# Side-chain substitutions in a minibinder against a PepSY domain

An exposed β-strand poses a twofold chemical problem. A binder must replace the water around its backbone with well-aligned hydrogen bonds, while also accommodating the neighbouring side chains. On this target, a PepSY domain-containing protein from Pseudomonadota, those included nonpolar alanines and a methionine, a tyrosine, and a border of acids, amides and arginines.

Target sequence: MKPYQPVASHVRERLEIAALVAERLDLQWADEVSDQAYMARVEPREVVEQDGRVYLLARDAQGAELRIRLDLIRNLPMPVK

Starting minibinder, 67 residues: SNHREYEVVVKVSTGKLNEMVAYAAAGDEESLRALATEVLKENGVEEEEALEYEPRIVKRIVEQLAQ

Predicted structure:
């Protein structure tokens, strides 16, 4: 499992808002264990904390469930400033 | 109408992802597009569809480069 790095609070808040309003996101993220990466448009569902790590629970276009560690997201939709 | 808005979850090795980033950084758009198409085909996308969707992969790679 890749080393965990906490994300800034505004990153988490951005994703929580996206889940609240069902905003679809174009994300690119690394797998938690393997040397694989993923690119997809996802529907965020919820931001959760599990064992001290923060995850985005989301669904892909086929409805399959995704669990994405926030610190492994490579192209975050970041607010200005 | 049956307009396709859904996207395939694209799985790619970190090495191949880094190769795409390197092509983008070098301005080698042709190689980047070809590799993105290949990655889509490896993920079960038919070639004709892969050619339609590779610009979305290229966009994400360019976004990563900008970060």
């Amino acid at each position: 499992m890749k080393p965990y790095q906490p994300v800034a609070s505004h990153v988490r808040e951005r994703l929580e808002i996206a889940a609240l309003v069902a905003e679809r996101l174009d994300l690119q993220w690394a797998d938690e264990v393997s040397d694989q990466a993923y690119m997809a448009r996802v529907e965020p569902r919820e931001v959760v904390e599990q064992d001290g790590r923060v995850y985005l629970l989301a669904r892909d276009a086929q409805g399959a469930e995704l669990r994405i560690r926030l610190d492994l997201i490579r192209n975050l939709p970041m607010p200005v400033k | 109408s049956n307009h396709r808005e859904y996207e395939v979850v694209v799985k790619v090795s970190t090495g191949k992802l880094n190769e795409m980033v390197a092509y983008a950084a070098a301005g080698d758009e042709e190689s980047l597009r070809a590799l993105a198409t290949e990655v889509l085909k490896e993920n079960g996308v038919e070639e004709e569809e892969a050619l339609e969707y590779e610009p979305r992969i290229v966009k994400r790679i360019v976004e990563q480069l900008a970060q």

All structures and outcomes here were computed rather than measured, so every effect on binding is a prediction.

In the starting model, binder Val10, Val12 and Thr14 made backbone hydrogen bonds to target Met39, Ala37 and Asp35, respectively. The binder's last helix brought Ile57, Arg60 and Gln64 against a patch formed by target Met39, Asp26 and Gln28. Each candidate was made from, and compared with, the best design so far, called the reference. Substituted positions always belong to the binder.

## Tryptophan in place of Val12, glycine in place of Thr14

With tryptophan at 12 and glycine at 14, the candidate ranked lower than the starting design. Val12 had rested on target Ala37, and both original residues had bonded to the target's backbone. No reliable pose emerged. The bulky indole or the flexible glycine may have disturbed the strand pairing.

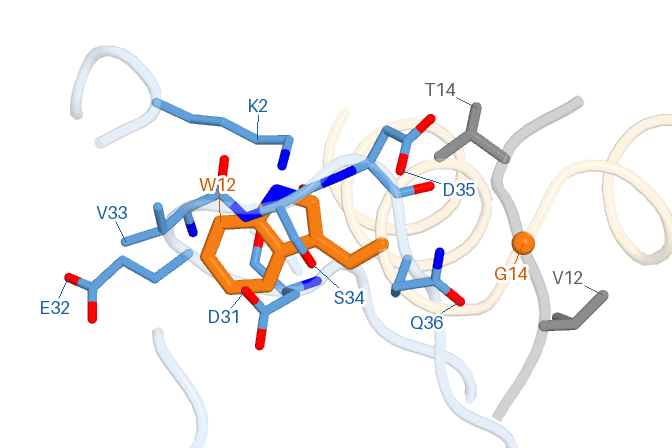
Tryptophan 12 and glycine 14 (orange) are overlaid on the reference pose, with the old side chains in gray and target residues, including Ser34, Asp35 and Gln36, in blue. Dashes in these pictures mark polar contacts in a single prediction; the text counts only contacts that most of the models share.

## Isoleucine in place of Tyr6, glutamate in place of Val10

Isoleucine at 6 with glutamate at 10 was predicted to impair binding. Tyr6 had only grazed target Ala61, whereas Val10 had paired with and leaned on target Met39. The candidate could not be placed with confidence. Burying a carboxylate beside methionine is a plausible cost, although the substitutions were not separated.

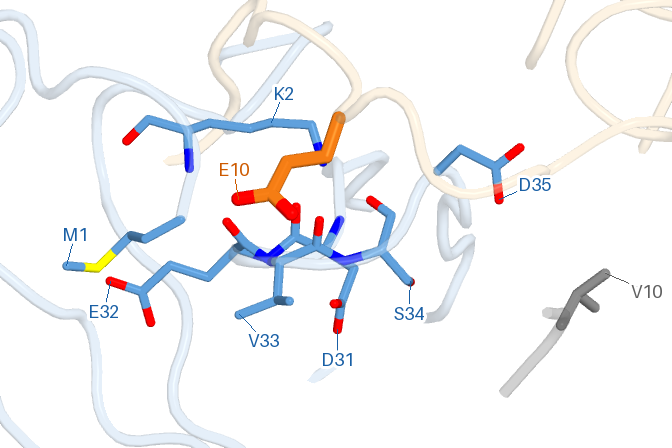
Glutamate in place of Val10 is overlaid on the reference pose, with target Met1, Lys2 and Asp31 through Asp35.

## Isoleucine in place of Val9

Isoleucine at loop position 9 left the ranking essentially unchanged and was not kept. It preserved valine's contacts with target Tyr38, Ala40 and Asp60 and also reached target Leu66. There seemed to be room for the extra carbon, but little reward for it.

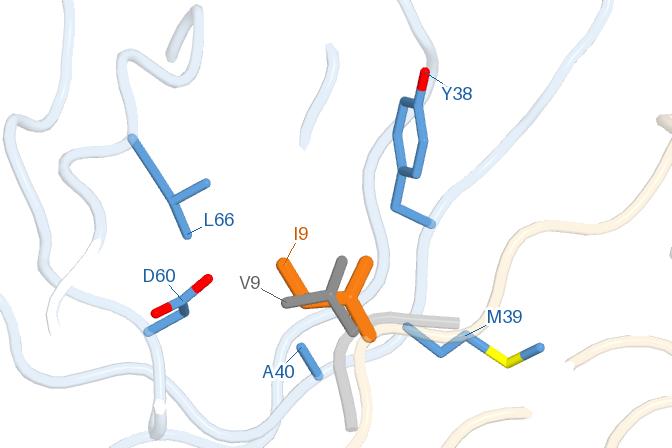
Isoleucine in place of Val9 is shown with target Tyr38, Ala40, Asp60 and Leu66.

## Alanine in place of Val10, aspartate in place of Ser13

The candidate carrying alanine at 10 and aspartate at 13 was inferior by the score. In the reference strand, Val10 had covered target Met39 and Ser13 had brushed target Asp35 and Gln36. The new binding mode was uncertain. Lost nonpolar surface, repulsion between the aspartates, or both could have been responsible.

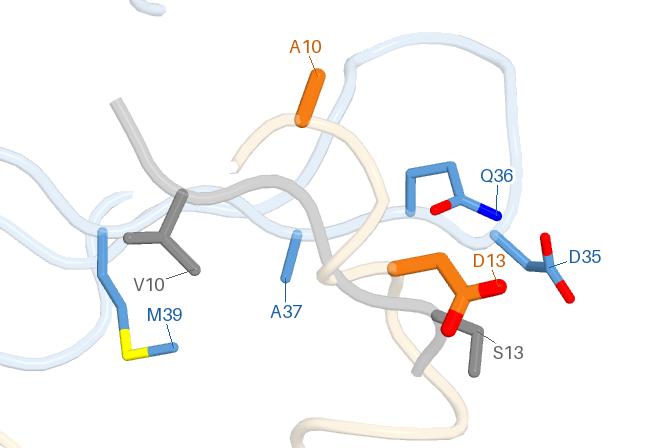
Alanine 10 and aspartate 13 are superimposed on the reference pose beside target Asp35, Gln36, Ala37 and Met39.

## Leucine in place of Lys11

Leucine alone at strand position 11 made the modelled interaction weaker. Lysine had lain against target Gln36 and Tyr38, and its replacement gave no dependable pose. A long, flexible chain with a polar tip probably suited these neighbours better than a branched hydrocarbon.

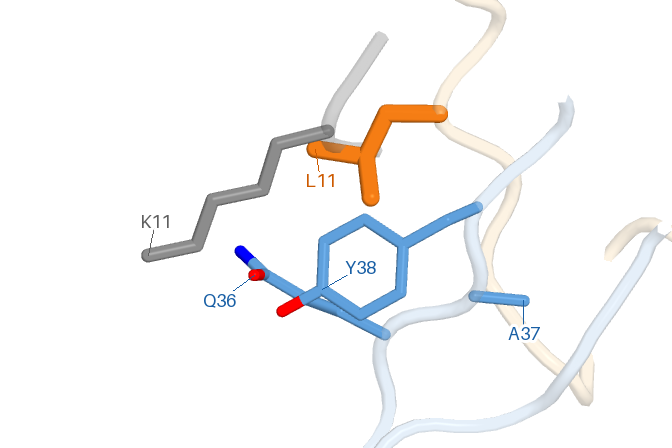
Leucine in place of Lys11 appears with target Gln36, Ala37 and Tyr38.

## Glutamine in place of Leu17

Glutamine at 17, in the second helix, ranked lower. Leucine had touched target Gln28, and although two amides can hydrogen-bond, no convincing complex was found. The nonpolar leucine may have supported the interface or the binder's own packing.

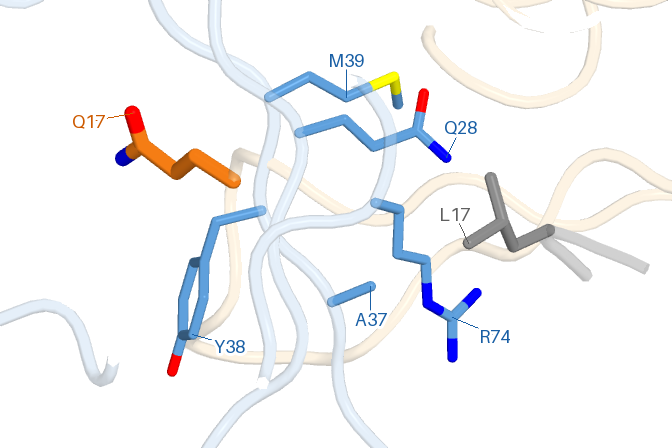
Glutamine in place of Leu17 is overlaid on the reference pose near target Gln28, Ala37 and Arg74.

## Tyrosine in place of Ile57, glutamate in place of Gln64

Placing tyrosine at 57 and glutamate at 64 was predicted to impair binding. From the last helix, Ile57 had contacted target Met39 and Gln64 had hydrogen-bonded to target Gln28. The candidate's placement was unresolved. The ring may have crowded the methionine, or the loss of glutamine's hydrogen-bond donor may have mattered.

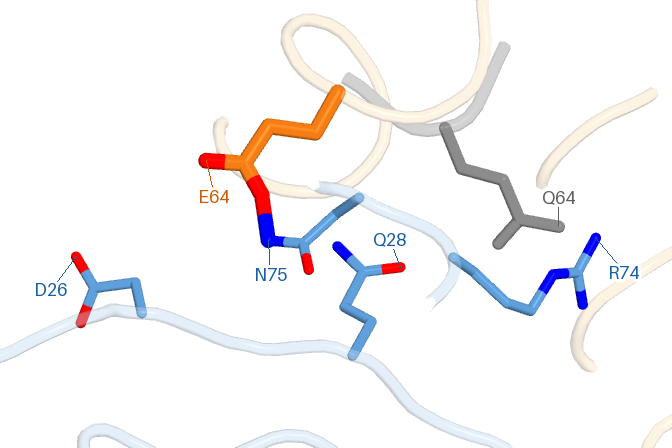
Glutamate in place of Gln64 is drawn with target Asp26, Gln28, Arg74 and Asn75.

## Tyrosine in place of Val12, histidine in place of Thr14

Tyrosine at 12 together with histidine at 14 proved inferior by the score. The original backbone bonds to target Ala37 and Asp35 could not be traced in any trustworthy pose. Such pairing brings the chains close together, perhaps too close for one or both rings.

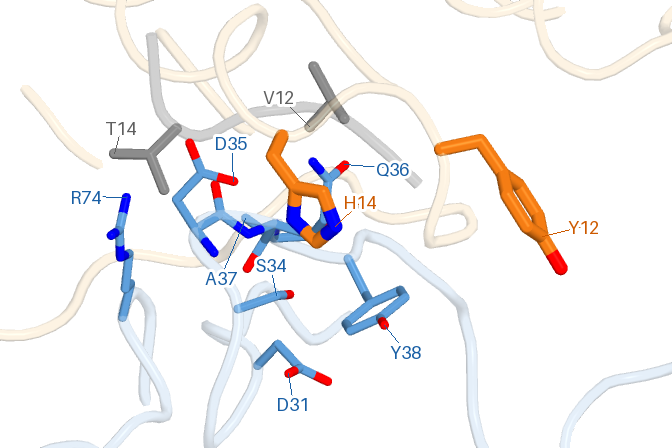
Tyrosine 12 and histidine 14 are set on the reference pose with target Asp35, Gln36, Ala37 and Arg74.

## Phenylalanine in place of Val10, leucine in place of Gln64

With phenylalanine at 10 and leucine at 64, the modelled interaction got weaker. Val10 had fitted against target Met39, and Gln64 had bonded to target Gln28. No clear pose remained. Phenylalanine may have been too large, and leucine's side chain cannot hydrogen-bond, so either could have contributed.

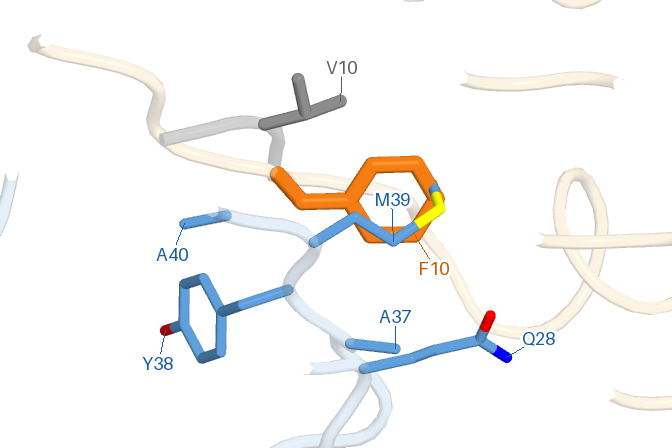
Phenylalanine in place of Val10 is overlaid on the reference pose with target Gln28 and Ala37 through Ala40.

## Arginine in place of Val10, isoleucine in place of Leu17

Arginine at 10 combined with isoleucine at 17 ranked lower, leaving the starting design as the reference. The old residues had contacted target Met39 and Gln28, respectively, but the new ones could not be positioned reliably. Possible causes were a charge beside methionine and a β-branched residue within a helix.

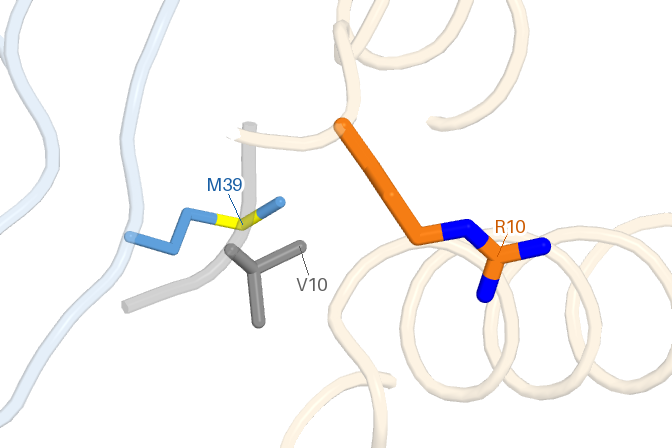
Arginine in place of Val10 is superimposed on the reference pose beside target Met39.

## Isoleucine in place of Glu7, arginine in place of Lys11

Isoleucine at 7 with arginine at 11 was predicted to improve binding, and both entered the reference. Arg11 kept lysine's packing against target Gln36 and Tyr38 and added a hydrogen bond to that glutamine. Loop position 7 lost its contact with target Arg41, while binder Arg60 gained one with target Asn75. Arginine's extra hydrogen-bonding capacity could explain the gain, but neither substitution was tested alone.

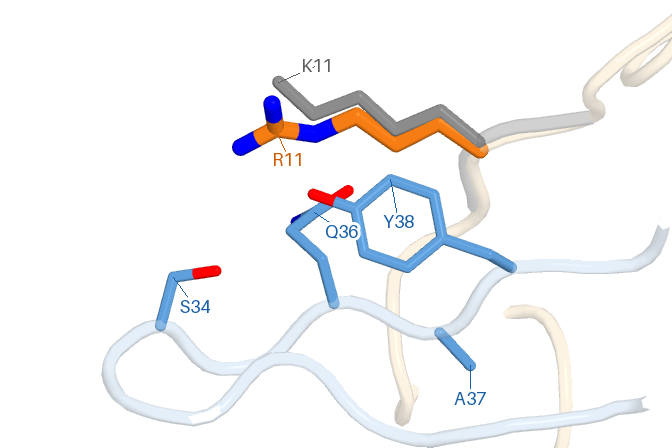
Arginine in place of Lys11 is shown with target Ser34, Gln36, Ala37 and Tyr38.

## Lysine in place of Leu17, glycine in place of Arg60

The candidate with lysine at 17 and glycine at 60 ranked far lower. In the updated reference, Leu17 had lightly touched target Gln28 and Ala37, while Arg60 had bonded to target Gln28 and lain against target Met39 and Asn75. No credible pose was obtained. Lysine may have put charge into a nonpolar setting, or glycine may have loosened the last helix.

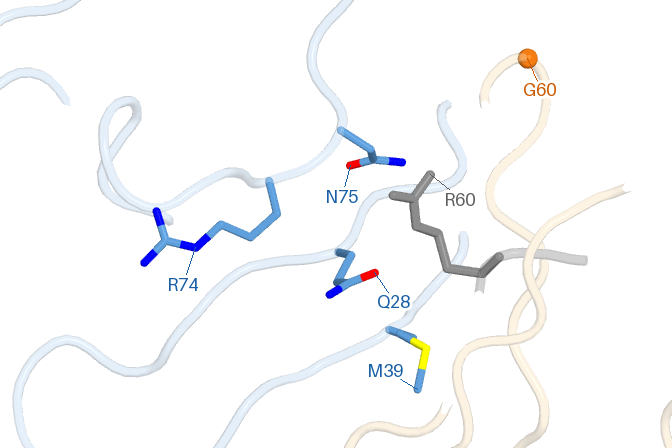
Glycine in place of Arg60 is overlaid on the reference pose with target Gln28, Met39, Arg74 and Asn75.

## Serine in place of Arg60

Serine alone at 60 was superior by the score and was carried forward. It gave up arginine's hydrogen bond and wider contacts, simply resting against target Gln28. Elsewhere, binder Val12 reached target Met39, binder Leu17 met target Arg74, and binder Thr14 traded a hydrogen bond to target Asp35 for one to that residue's backbone. The smaller side chain may have let the binder settle more favourably. Losing arginine was therefore unlikely, by itself, to explain the preceding result.

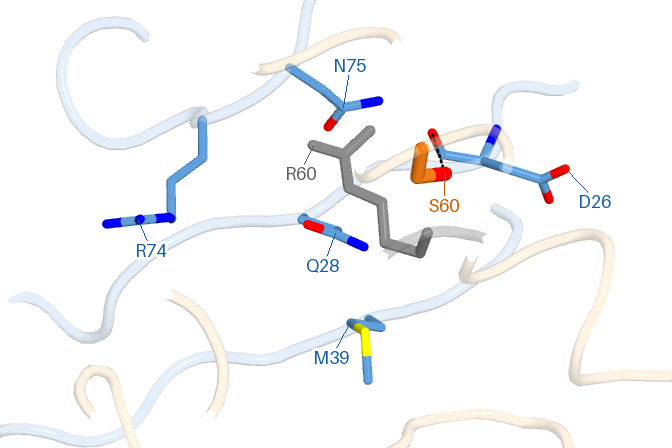
Serine in place of Arg60 appears with target Asp26, Gln28, Met39, Arg74 and Asn75.

## Threonine in place of Val8, glutamine in place of Val12

Threonine at 8 and glutamine at 12 made the modelled interaction much weaker. Val8, in a loop, had contacted target Asp60 and Gln62, and Val12 had covered target Ala37 and Met39. The new arrangement was uncertain. An amide would probably fit poorly on that nonpolar patch, though threonine may have shared the blame.

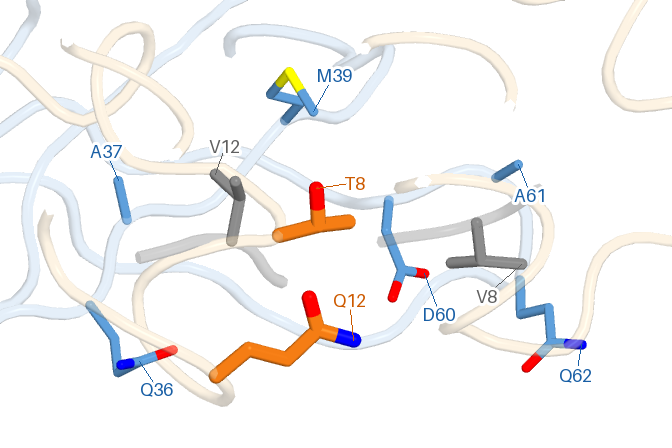
Threonine 8 and glutamine 12 are set on the reference pose with target Ala37, Met39, Asp60 and Gln62.

## Asparagine in place of Val12, alanine in place of Thr14

Asparagine at 12 with alanine at 14 was predicted to impair binding severely. Val12 had sat over target Ala37 and Met39, and Thr14 had both touched and hydrogen-bonded to target Asp35. Modelling gave no dependable complex. Added polarity at 12 and the missing hydroxyl at 14 were both plausible causes.

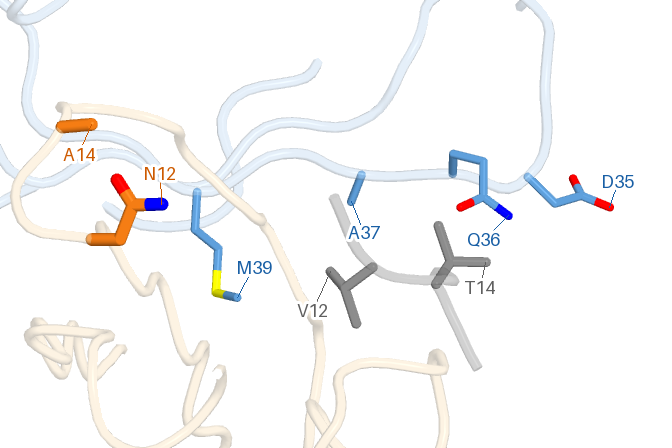
Asparagine 12 and alanine 14 are overlaid on the reference pose with target Asp35, Gln36, Ala37 and Met39.

## Leucine in place of Tyr53, lysine in place of Arg56

Leucine at 53 and lysine at 56, both in the last helix, ranked lower. Position 53 had no lasting target contact before or after. Arg56 had lain against target Arg41 despite their like charges, and lysine lost that contact. Binder Ser60 exchanged packing for hydrogen bonds with target Gln28, but binder Glu63 lost its bond to target Asn75 and its contact with target Pro77. The helix may have shifted unfavourably.

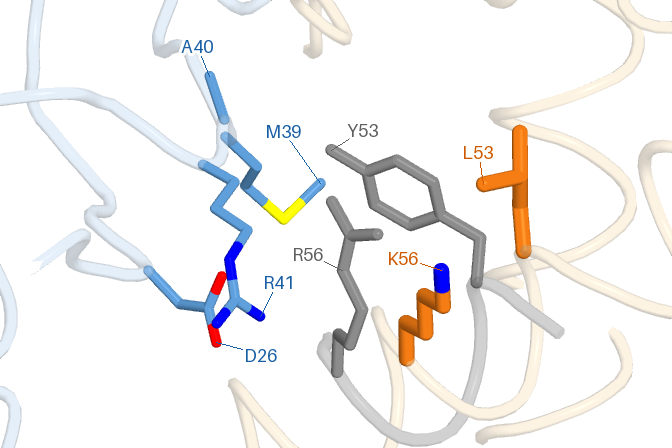
Leucine 53 and lysine 56 are drawn with target Asp26, Met39, Ala40 and Arg41.

## Asparagine in place of Glu54

Asparagine at 54 was inferior by the score. Neither residue steadily touched the target, yet binder Ser60 lost its packing against target Gln28, and binder Gln64 its hydrogen bond to target Arg74. Direct contacts at 54 did not explain this, although asparagine's low helix propensity might have acted indirectly.

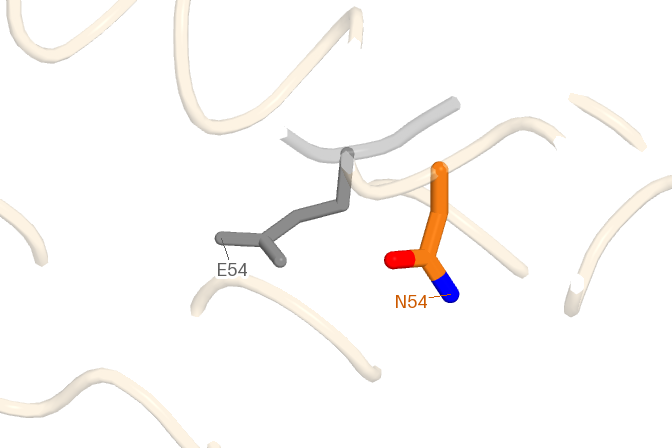
Asparagine in place of Glu54 is shown with no target residue near enough to draw.

## Aspartate in place of Glu5, phenylalanine in place of Gln67

With aspartate at 5 and phenylalanine at 67, the modelled interaction got stronger, and this candidate became the reference. Position 5 remained marginal, skimming target Gln62 and now also Ala61. At the binder's C-terminus, phenylalanine gave up a hydrogen bond to the backbone of target Leu76, kept contact with target Asn75 and Leu76, and reached target Val11 and Arg74. The ring's broader packing is a reasonable explanation, though its effect was not isolated.

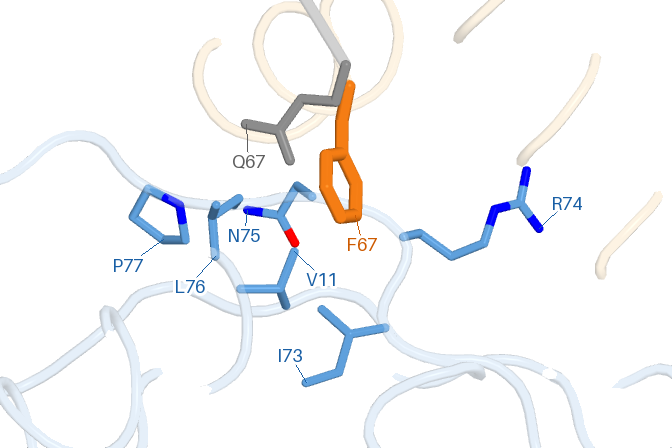
Phenylalanine in place of Gln67 appears with target Val11 and Ile73 through Pro77.

## Glutamate in place of Ile7, phenylalanine in place of Leu32

Restoring glutamate at 7 while adding phenylalanine at 32 ranked lower, so neither was kept. Unlike isoleucine, Glu7 engaged the target, with a salt bridge to Arg24, packing against Ala61 and a backbone hydrogen bond to Gln62. Other gains included a salt bridge from binder Arg56 to target Asp26. However, binder Val8 left target Asp60 and Gln62, and binder Val12 left target Met39. Those losses may have outweighed the gains, or Phe32, which made no steady target contact, may have disturbed the fold.

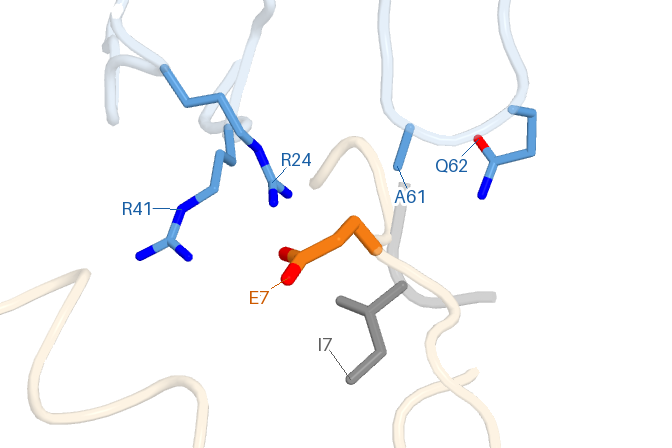
Glutamate in place of Ile7 is shown with target Arg24, Arg41, Ala61 and Gln62.

## The resulting design

The best design carried aspartate in place of Glu5, isoleucine in place of Glu7, arginine in place of Lys11, serine in place of Arg60 and phenylalanine in place of Gln67. It ranked far higher than the start, and its interface was predicted with confidence.

Final sequence: SNHRDYIVVVRVSTGKLNEMVAYAAAGDEESLRALATEVLKENGVEEEEALEYEPRIVKSIVEQLAF

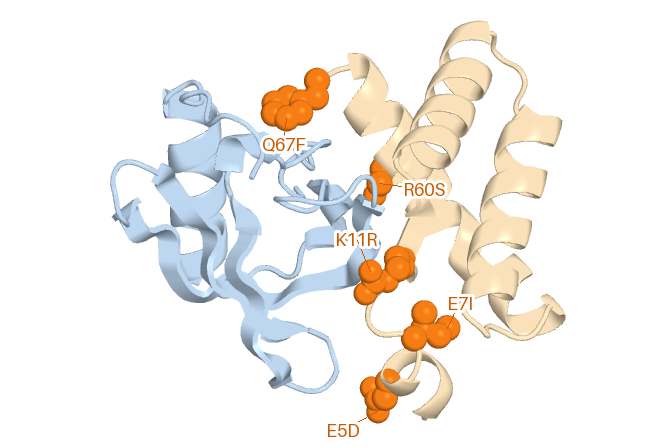
The whole final complex is shown with the target in pale blue, the binder in pale orange and the side chains that differ from the start as orange spheres.

## What this target wants from a binder

The predictions favoured backbone pairing from binder positions 10, 12 and 14 to target Met39, Ala37 and Asp35, with compact valines at 10 and 12 and threonine at 14. Every candidate that altered these residues ranked lower, although each carried two substitutions. Position 9 accepted valine or isoleucine. Position 11 did best with a long, basic side chain beside target Tyr38, and position 17 with leucine.

Along the last helix, the favoured arrangement had a small serine at 60, Ile57 against target Met39, and Glu63 and Gln64 hydrogen-bonding to the target's polar border of Asn75, Gln28 and Arg74. An aromatic residue at 67, near target Val11 and Leu76, accompanied a further predicted gain.

The models argued against bulky, charged or amide side chains at the paired valines, and against leucine at 11 or glutamine at 17. They also suggested caution with helix positions that do not touch the target, such as 54, and with new salt bridges that come at the expense of existing packing.